Side-chain substitutions in an antibody against a MIP18 family-like protein

A tryptophan sits in a loop of the target, a MIP18 family-like domain-containing protein from Lactobacillales, on a surface that mixes nonpolar side chains, charged groups and accessible backbone. The binder modelled against this surface is an antibody Fv. Nothing here is measured in the laboratory: structures and outcomes alike are computed predictions.

Target sequence: MRDDIKLNVRAKAISDQLVDQLETVYDTEIGLDIYNLGLIYEINLDADGHCKIITTFTEIACGCMDTVPNDIINALTQIDGINKVSVEVVWTPKWEVTRISRIGRAELGIAVR

Starting antibody: VH: QITLKESGPTLVKPTQTLTLTCTFSGFSLTTSELIISWIRQPPGKALEWLASINGNDKKHYNPSLKSRLTVTKDTSKNQVVLTMTNMDPVDTATYYCARRYSTYFDYWGQGTLVTVSS VL: DIQMTQSPSSLSTSVGDRVTITCRASQDGDNWLAWYQQKPGKAPKLLIYDASTLQSGVASRFSGSGSGTDFTFTISSLQPEDVATYFCQQLDVVVVTFGQGTKLEIK

Backbone model:
Amino acid sequence: MRDDIKLNVRAKAISDQLVDQLETVYDTEIGLDIYNLGLIYEINLDADGHCKIITTFTEIACGCMDTVPNDIINALTQIDGINKVSVEVVWTPKWEVTRISRIGRAELGIAVR
Amino acid sequence: QITLKESGPTLVKPTQTLTLTCTFSGFSLTTSELIISWIRQPPGKALEWLASINGNDKKHYNPSLKSRLTVTKDTSKNQVVLTMTNMDPVDTATYYCARRYSTYFDYWGQGTLVTVSS
Amino acid sequence: DIQMTQSPSSLSTSVGDRVTITCRASQDGDNWLAWYQQKPGKAPKLLIYDASTLQSGVASRFSGSGSGTDFTFTISSLQPEDVATYFCQQLDVVVVTFGQGTKLEIK
């Protein structure tokens, strides 16, 4: 799990499954998955299996704000122990391009030197 | 030697569709880091990016013009094609084909002036 | 809506003088900023990329600096062949934006 995502203990315990599912959810305008794009700020899993995701979006105009929250819900409810997913969209702190992972930069064609 | 050359009509009537071809040599469009882009410059005005395509067929468009633009490639011919619909006199510009490496444009074609007039 | 504000729009100065041109981006873009020289009737020529890296074959009198939203391009000692228009360019994720240009002339 990326160091820039805030996790509680329960979410940390299933980090690999969370990453695998989040990498299936795309910002279709940019053409990169939301995990490597760095859109996820926080993941909190409670004792009842309720998972709360705090996410943001880039300022590039796109229709992905209409679809990405539902895509997150559909992806994460496939994980055993997650019964309900809620997604909160925030605009503070503002997303910065520095949040794009090394893998994400390579997929966008940004040379790593 | 890396070269790019724009070809297509130099005069287009309003409402018509412009089709421009970029033919390049000295490299192949095979990786995500090499991108062919279309950029225009109206006479005496700033450069304006239109569209980009890379070797993996990933495409991006200027959001303000996206509904009018299509970019495609033919890798076997070293060609990239731009289509721009519903041309208007304000679209009169020099159209450049340029290669982007990573974040910057390292090679440019000479440009072709397209005039949109009755 | 990414915008590049470049200043000055024109500049007239003497051979040997130091020239400074600035660009301000509306968005912080991880120093994915380049500078180009364009002579009349010609395509732009890349001078500097990633804010401060000199392109191969470009004279060392050209330099760039800055980070975040504020970037500076400098010619340390103006030469007659440097008469041109200079542009900045930013990549913001996948969107490319150019400054409006600075026309540089010699007195």
């Amino acid at each position: 799990m990326r160091d820039d995502i805030k996790l509680n203990v329960r979410a940390k315990a299933i980090s690999d499954q969370l990453v695998d599912q989040l990498e299936t959810v795309y910002d279709t305008e940019i053409g990169l998955d939301i995990y490597n794009l760095g859109l996820i700020y926080e993941i909190n899993l409670d004792a009842d299996g309720h998972c709360k995701i705090i996410t943001t979006f880039t300022e590039i105009a796109c229709g992905c704000m209409d679809t990405v929250p539902n895509d997150i819900i559909n992806a994460l409810t496939q994980i055993d122990g997650i019964n309900k997913v809620s997604v909160e969209v925030v605009w503070t702190p503002k997303w910065e391009v520095t949040r794009i992972s090394r893998i994400g930069r390579a997929e966008l064609g940004i040379a790593v030197r | 030697q890396i070269t790019l050359k724009e070809s297509g009509p130099t005069l287009v009537k309003p409402t018509q569709t412009l089709t421009l071809t970029c033919t390049f040599s000295g490299f192949s469009l095979t990786t995500s880091e090499l991108i062919i882009s279309w950029i225009r410059q109206p006479p005496g005005k700033a450069l304006e990016w239109l569209a980009s395509i890379n070797g993996n067929d990933k495409k991006h468009y200027n959001p303000s013009l996206k509904s009018r633009l299509t970019v495609t490639k033919d890798t076997s011919k070293n060609q990239v094609v731009l289509t721009m619909t519903n041309m208007d006199p304000v679209d009169t510009a020099t159209y450049y084909c340029a290669r982007r490496y990573s974040t910057y444009f390292d090679y440019w074609g000479q440009g072709t002036l397209v005039t949109v007039s009755s | 809506d990414i915008q590049m504000t470049q200043s000055p729009s024109s500049l007239s100065t003497s051979v040997g003088d130091r020239v400074t041109i600035t660009c301000r981006a509306s968005q912080d873009g991880d120093n994915w900023l380049a500078w180009y020289q364009q002579k009349p009737g010609k395509a732009p020529k890349l001078l500097i990329y990633d804010a401060s890296t000199l392109q191969s074959g470009v004279a060392s009198r050209f330099s760039g600096s800055g980070s975040g939203t504020d970037f500076t391009f400098t010619i340390s000692s103006l030469q007659p062949e440097d008469v041109a228009t200079y542009f900045c360019q930013q990549l913001d994720v996948v969107v490319v934006t150019f400054g409006q240009g600075t026309k540089l002339e010699i007195k």

Antibody residues carry H: for the heavy chain or L: for the light chain, and target residues have no prefix. Numbering is sequential along each chain. Each trial modifies the parent, the best design so far, and is compared with it.

In the starting model, H:Ser32, H:Lys58, H:His60 and H:Ser102 hydrogen-bond to the target's backbone, and H:Lys66 forms a salt bridge with Glu29. The light chain meets nonpolar residues, including Ile30, Ile60, Trp95 and Ile110, and makes polar contacts with Glu59, Lys94 and Arg105.

Trial 1 makes H:H60N in CDR-H2, and predicted binding is preserved. The histidine hydrogen-bonds to the backbone of Ile30. Asparagine does the same and also reaches the backbone of Glu29, so either polar side chain appears able to serve here. The parent keeps its histidine.

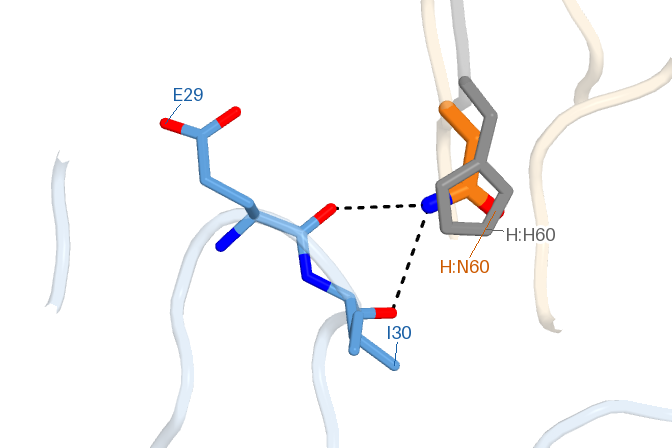
H:H60N beside target Glu29 and Ile30, with the old side chain gray, the new one orange and target residues blue. Each close-up shows one of several predicted models, with close polar atoms joined by dashes; the discussion ignores those that don't recur across predictions.

In trial 2, H:N54L in CDR-H2 is predicted to improve binding. Asparagine has no lasting contact with the target, whereas leucine rests against helical Leu108, probably burying nonpolar surface. Nearby, H:Asn56 and H:Lys58 engage Glu107, and H:Ile35 takes over from H:Glu33 at Gly109, although H:Thr103 leaves Ile110. This variant becomes the parent.

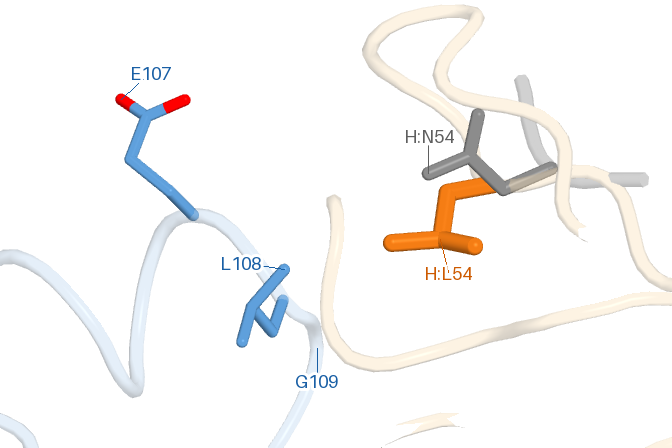
H:N54L with target Glu107, Leu108 and Gly109.

The L:W32Y form in trial 3 is expected to perform on a par with the parent. The CDR-L1 tryptophan lies against Val97, Arg105 and Ile110. Tyrosine keeps Ile110, hydrogen-bonds to Arg105 and meets Arg113, whose salt bridge passes from L:Asp50 to L:Asp30. One aromatic ring seems able to stand in for the other, and the parent is unchanged.

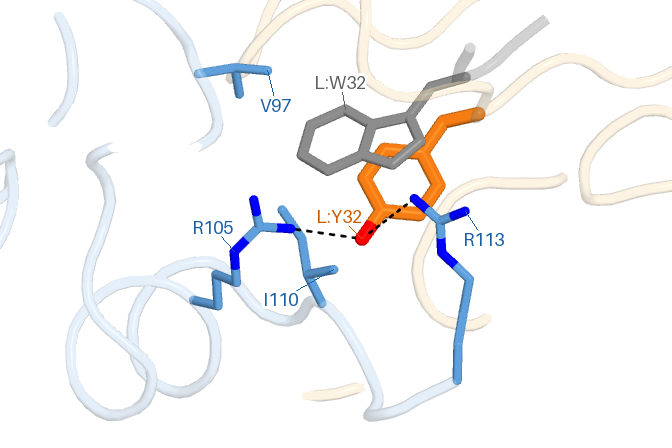
L:W32Y among target Val97, Arg105, Ile110 and Arg113.

Trial 4 makes L:V93Y in CDR-L3, and predicted binding is severely impaired. Valine nestles among Ile30, Ile60 and Trp95. Tyrosine retains these neighbours, extends to Val97 and Ile100, and hydrogen-bonds to Thr58, while the salt bridge from L:Asp50 to Arg113 disappears. Touching more residues need not mean fitting better: the ring probably crowds a space suited to valine. The parent stays.

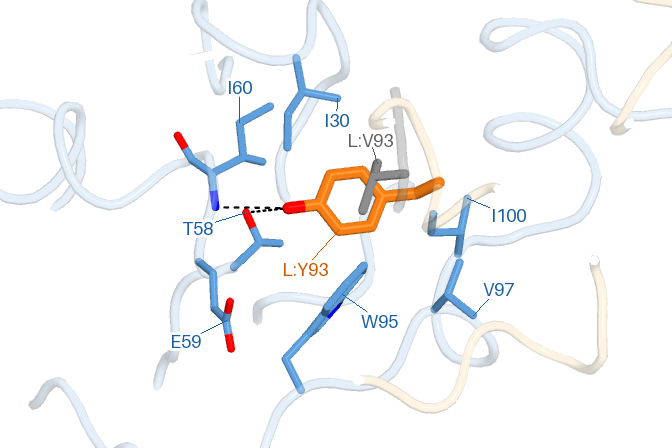
L:V93Y with target Ile30, Thr58, Ile60, Trp95, Val97 and Ile100.

Introduced in trial 5, L:D50R in CDR-L2 has no appreciable effect on predicted binding. A salt bridge with Arg113 gives way to neighbouring positive charges, and L:Val93 and L:Val95 lose touch with Ile60, while L:Leu91 gains Ile110. These contacts do not readily explain the tolerance, though a salt bridge in water often contributes little. Aspartate is retained.

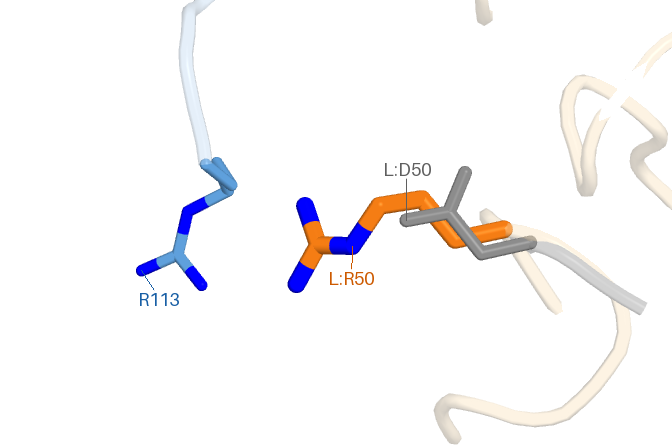
L:D50R next to target Arg113.

The L:W32Y+L:V93W form in trial 6 is predicted to perform far worse than the parent. The complex cannot be modelled reliably, so the new side chains have no contacts that can be trusted. Because L:W32Y alone is tolerated, suspicion falls on the bulky tryptophan replacing valine beside Ile30, Ile60 and Trp95, although this pair cannot exclude a combined effect. Neither substitution is kept.

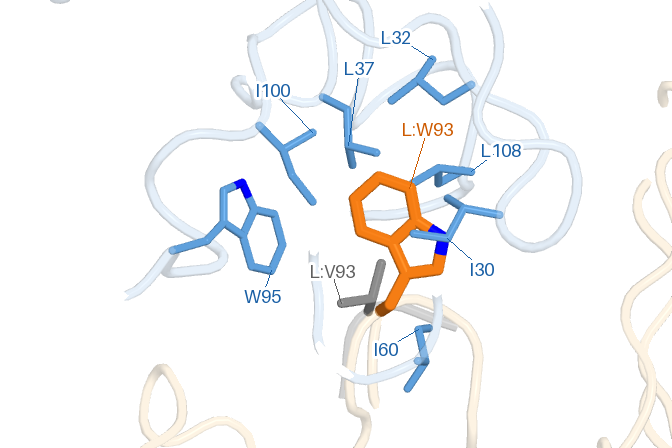
L:V93W, with the variant laid onto the parent's pose, near target Ile30, Ile60, Trp95, Ile100 and Leu108.

Under H:S32P+L:D92E in trial 7, predicted binding is improved. In CDR-H1, proline exchanges serine's hydrogen bond to the Ala106 backbone for packing against that residue. In CDR-L3, aspartate grazes Ile60 and Val97, and glutamate grazes only Ile60. Elsewhere, H:Ser102 gains a hydrogen bond to Arg113 and H:Glu33 replaces H:Ile35 at Gly109. This trial alone cannot apportion the credit, and both substitutions enter the parent.

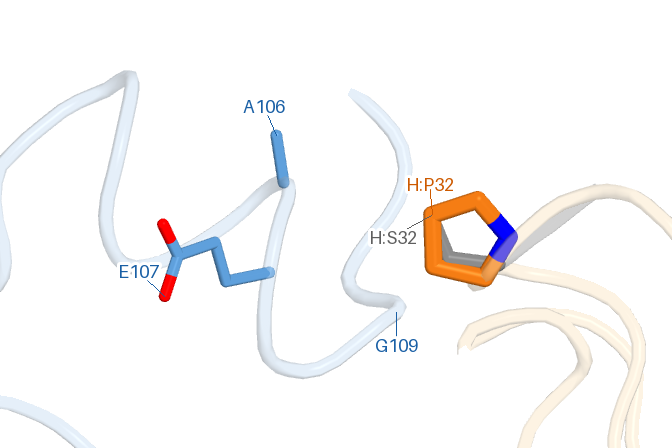
H:S32P with target Ala106, Glu107 and Gly109.

In trial 8, H:N56V+L:V94L is predicted to impair binding greatly. Valine in CDR-H2 lacks the amide with which asparagine bonds to the Glu107 backbone, and H:Lys58 also stops lying against Glu107. In CDR-L3, the longer leucine meets Ile30 and Ile60 in place of Leu108. The lost hydrogen bond, the shifted packing or both could be responsible. The pair is discarded.

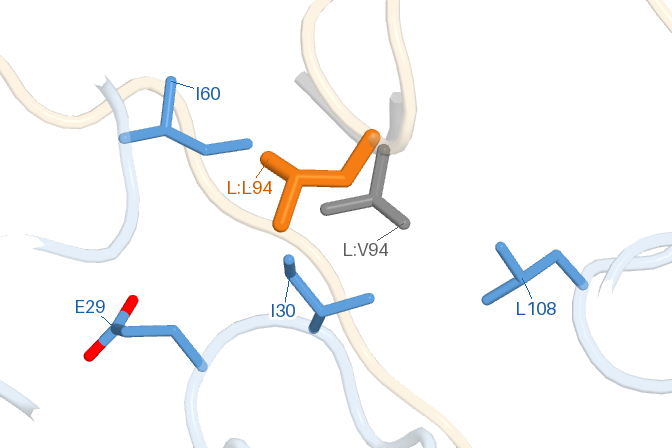
L:V94L among target Glu29, Ile30, Ile60 and Leu108.

The L:V93W form in trial 9 is computed to perform far worse than the parent. Tryptophan keeps valine's contacts with Ile30 and Trp95 but trades Ile60 for Ile100 and Leu108. Meanwhile, H:Leu54 loses Leu108 and H:Asn56 loses its bond to Glu107. The large ring thus suffices for a heavy penalty, apparently by disturbing the fit of both chains. Valine remains.

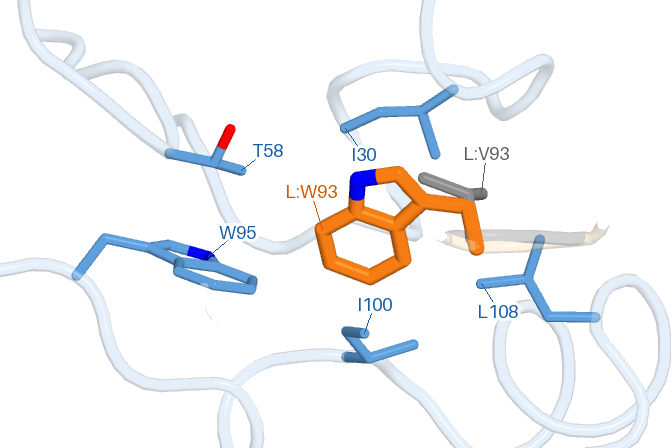
L:V93W, with the parent laid onto the new pose, beside target Ile30, Thr58, Trp95, Ile100 and Leu108.

Trial 10 makes L:L91T in CDR-L3, and predicted binding is impaired. Leucine only brushes Ile110, and the shorter, more polar threonine makes no persistent contact. So small a change explains the result only in part, and leucine may also support the shape of its loop. It stays in the parent.

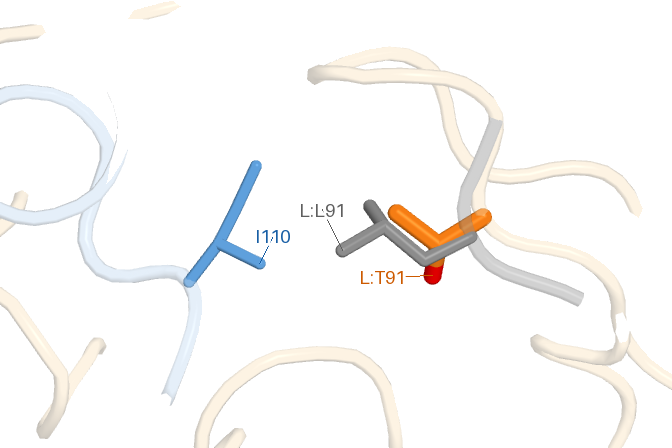
L:L91T near target Ile110.

In trial 11, the reversion H:P32S leaves predicted binding essentially unchanged. Serine recovers its hydrogen bond to the Ala106 backbone in place of proline's packing. Since this variant still carries L:Glu92, the gain in trial 7 probably owes more to L:D92E, although glutamate's faint contact does not show why. The parent retains proline.

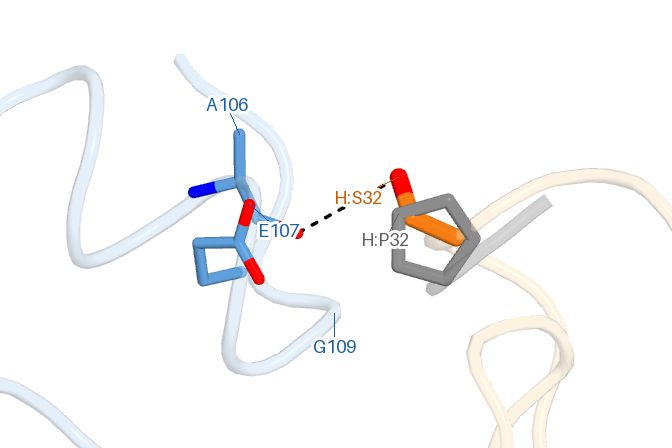
H:P32S with target Ala106, Glu107 and Gly109.

The L:V93N form in trial 12 is predicted to perform far worse than the parent. Asparagine holds on to Trp95 but loses Ile30 and Ile60. It is close to valine in size, so crowding is an unlikely cause. More plausibly, its amide gives up water without finding polar partners among these hydrophobic residues. The substitution is dropped.

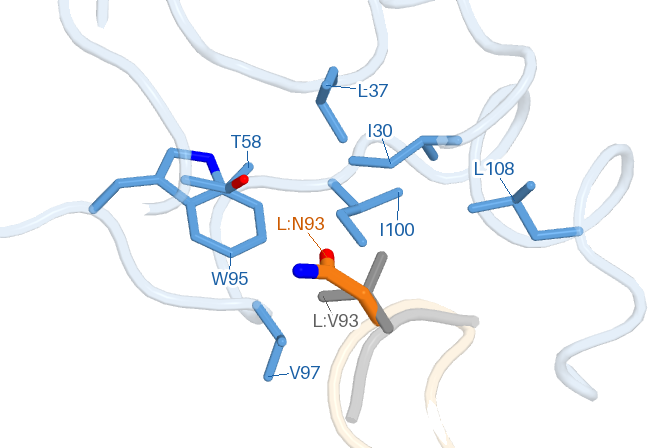
L:V93N with target Ile30, Thr58, Trp95, Val97 and Ile100.

Under H:I35V in trial 13, predicted binding is preserved. This CDR-H1 isoleucine merely skims Gly109, and valine, shorter by a carbon, has no stable contact. H:Ser102 also loses its hydrogen bond to Arg113, suggesting that neither interaction contributes much. The parent is unchanged.

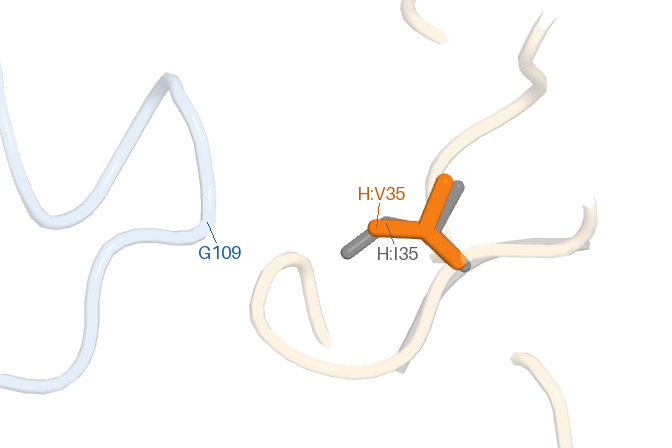
H:I35V near target Gly109.

In trial 14, H:L54V is predicted to impair binding. Valine fails to make leucine's contact with Leu108, and L:Val94 loses that residue too. Taken with the original asparagine, this suggests that the CDR-H2 position needs both nonpolar character and sufficient reach. Leucine is kept.

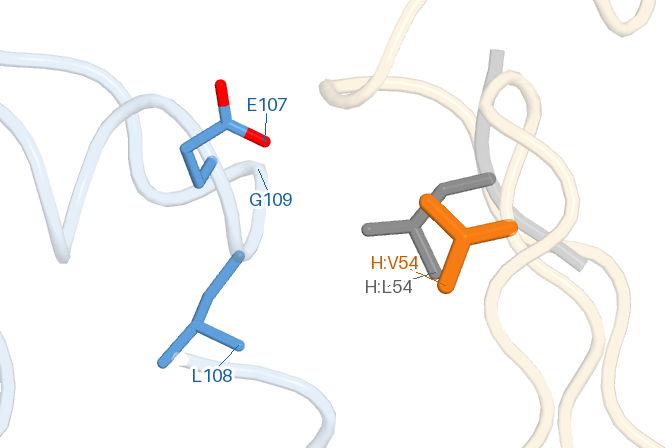
H:L54V with target Glu107, Leu108 and Gly109.

The H:P32Y+H:K58Y form in trial 15 is expected to perform worse than the parent. Where proline sits against Ala106, H:Tyr32 makes only glancing contact with it and Gly109. In CDR-H2, lysine bonds to the Gly31 backbone and forms a salt bridge with Glu107, whereas H:Tyr58 lies against Gly31 and bonds to the Thr28 backbone. Losing the charge pair is a plausible cost, but the substitutions are not tested separately. Neither is carried forward.

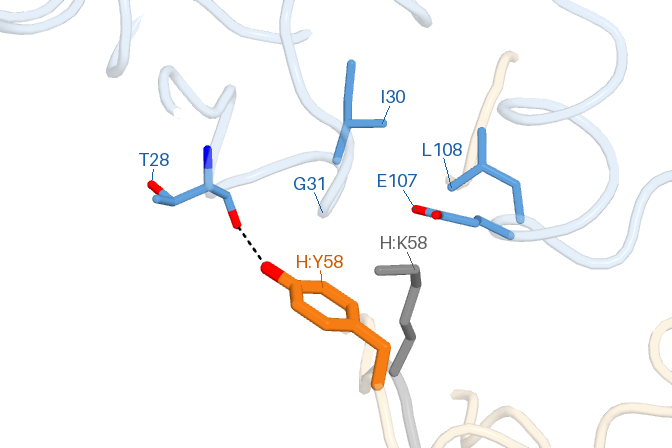
H:K58Y among target Thr28, Ile30, Gly31, Glu107 and Leu108.

Trial 16 makes L:V93A, and predicted binding is impaired. Valine's close fit with Ile30, Ile60 and Trp95 gives way to marginal contacts with Trp95, Val97, Ile100 and Ile110. Alanine probably leaves the space underfilled, which seems less costly than introducing an aromatic ring or an amide. The parent keeps valine.

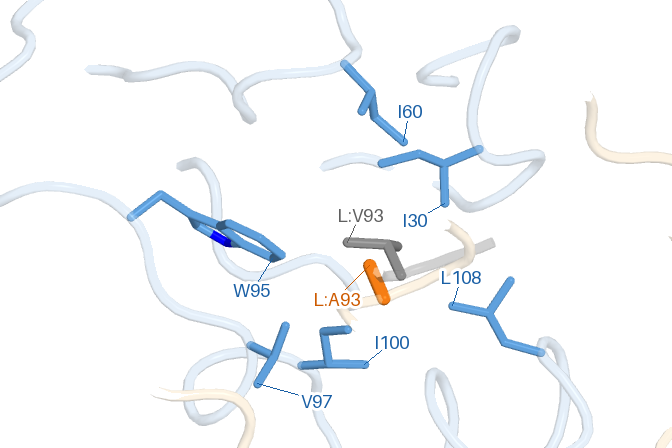
L:V93A with target Ile30, Ile60, Trp95, Val97 and Ile100.

Introduced in trial 17, L:E92Y is predicted to improve binding. Glutamate scarcely reaches Ile60, whereas tyrosine spreads across Glu59, Ile60, Trp95 and Val97. The ring probably covers nonpolar surface that both acidic residues leave open, and removing a negative charge near Glu59 may help. Packing also develops between H:His60 and Ile30, H:Lys66 and Glu29, and L:Trp32 and Arg105. This variant becomes the parent.

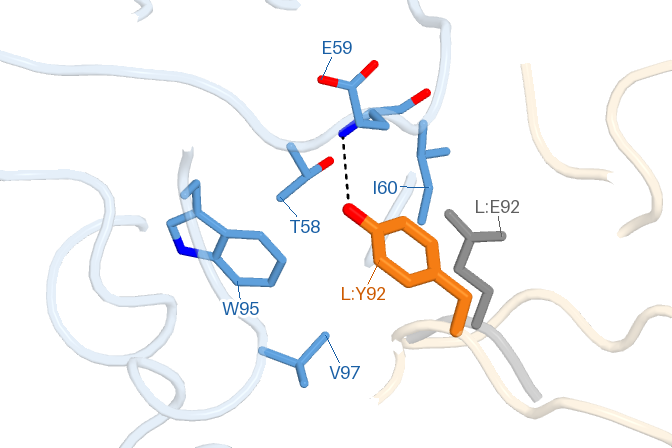
L:E92Y beside target Thr58, Glu59, Ile60, Trp95 and Val97.

The H:I35L+H:S102D form in trial 18 is predicted to perform on a par with the parent. Leucine in CDR-H1 exchanges a slight contact with Gly109 for one with Leu108. In CDR-H3, aspartate preserves serine's packing and backbone hydrogen bond at Ala111 and adds a salt bridge with Arg113. The cost of stripping water from the charges may offset their attraction, or the substitutions may cancel. The parent stands.

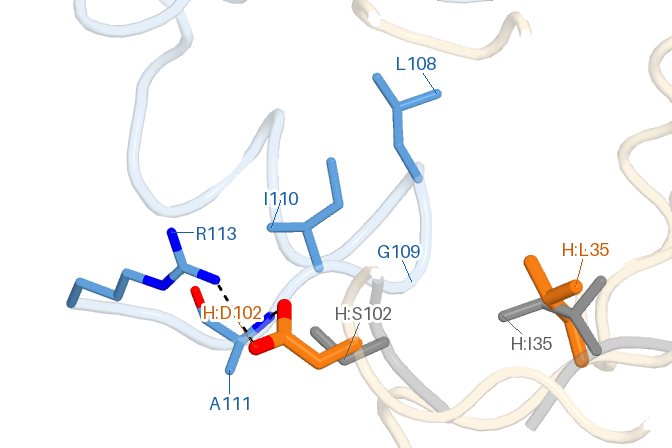
H:I35L+H:S102D with target Leu108, Gly109, Ile110, Ala111 and Arg113.

The best design overall is that of trial 17, which differs from the start by H:S32P+H:N54L+L:D92Y. It is predicted to bind far better than the starting antibody, and its interface is modelled with confidence.

Final antibody: VH: QITLKESGPTLVKPTQTLTLTCTFSGFSLTTPELIISWIRQPPGKALEWLASILGNDKKHYNPSLKSRLTVTKDTSKNQVVLTMTNMDPVDTATYYCARRYSTYFDYWGQGTLVTVSS VL: DIQMTQSPSSLSTSVGDRVTITCRASQDGDNWLAWYQQKPGKAPKLLIYDASTLQSGVASRFSGSGSGTDFTFTISSLQPEDVATYFCQQLYVVVVTFGQGTKLEIK

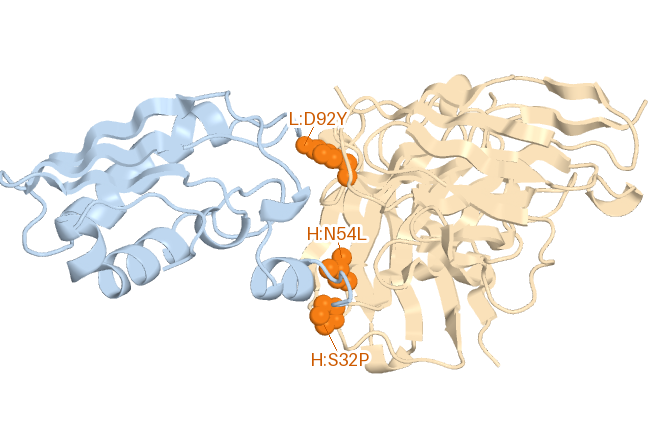
The whole final complex, with the target pale blue, the antibody pale orange and the side chains that differ from the start as orange spheres.

Against this target, the predictions favor well-fitted nonpolar contact around Ile30, Ile60, Trp95 and Leu108. L:Val93 is the most demanding position tested, calling for a compact hydrophobic side chain, while its neighbour L:Tyr92 does better with an aromatic ring than with an acid. H:Leu54 supplies the reach to meet Leu108, and L:Leu91 is preferred to threonine beside Ile110. Around these, the favored design keeps polar side chains that bond to the target's backbone, including H:Asn56 and H:Lys58, the latter also pairing with Glu107, although the evidence for these two comes only from paired substitutions.

The predictions are largely indifferent to the charge pairs tried at Arg113, to tyrosine in place of L:Trp32, and to asparagine in place of H:His60. They argue against shortening H:Leu54 or L:Leu91, against shrinking L:Val93, and most strongly against replacing that valine with a bulky aromatic or a polar amide.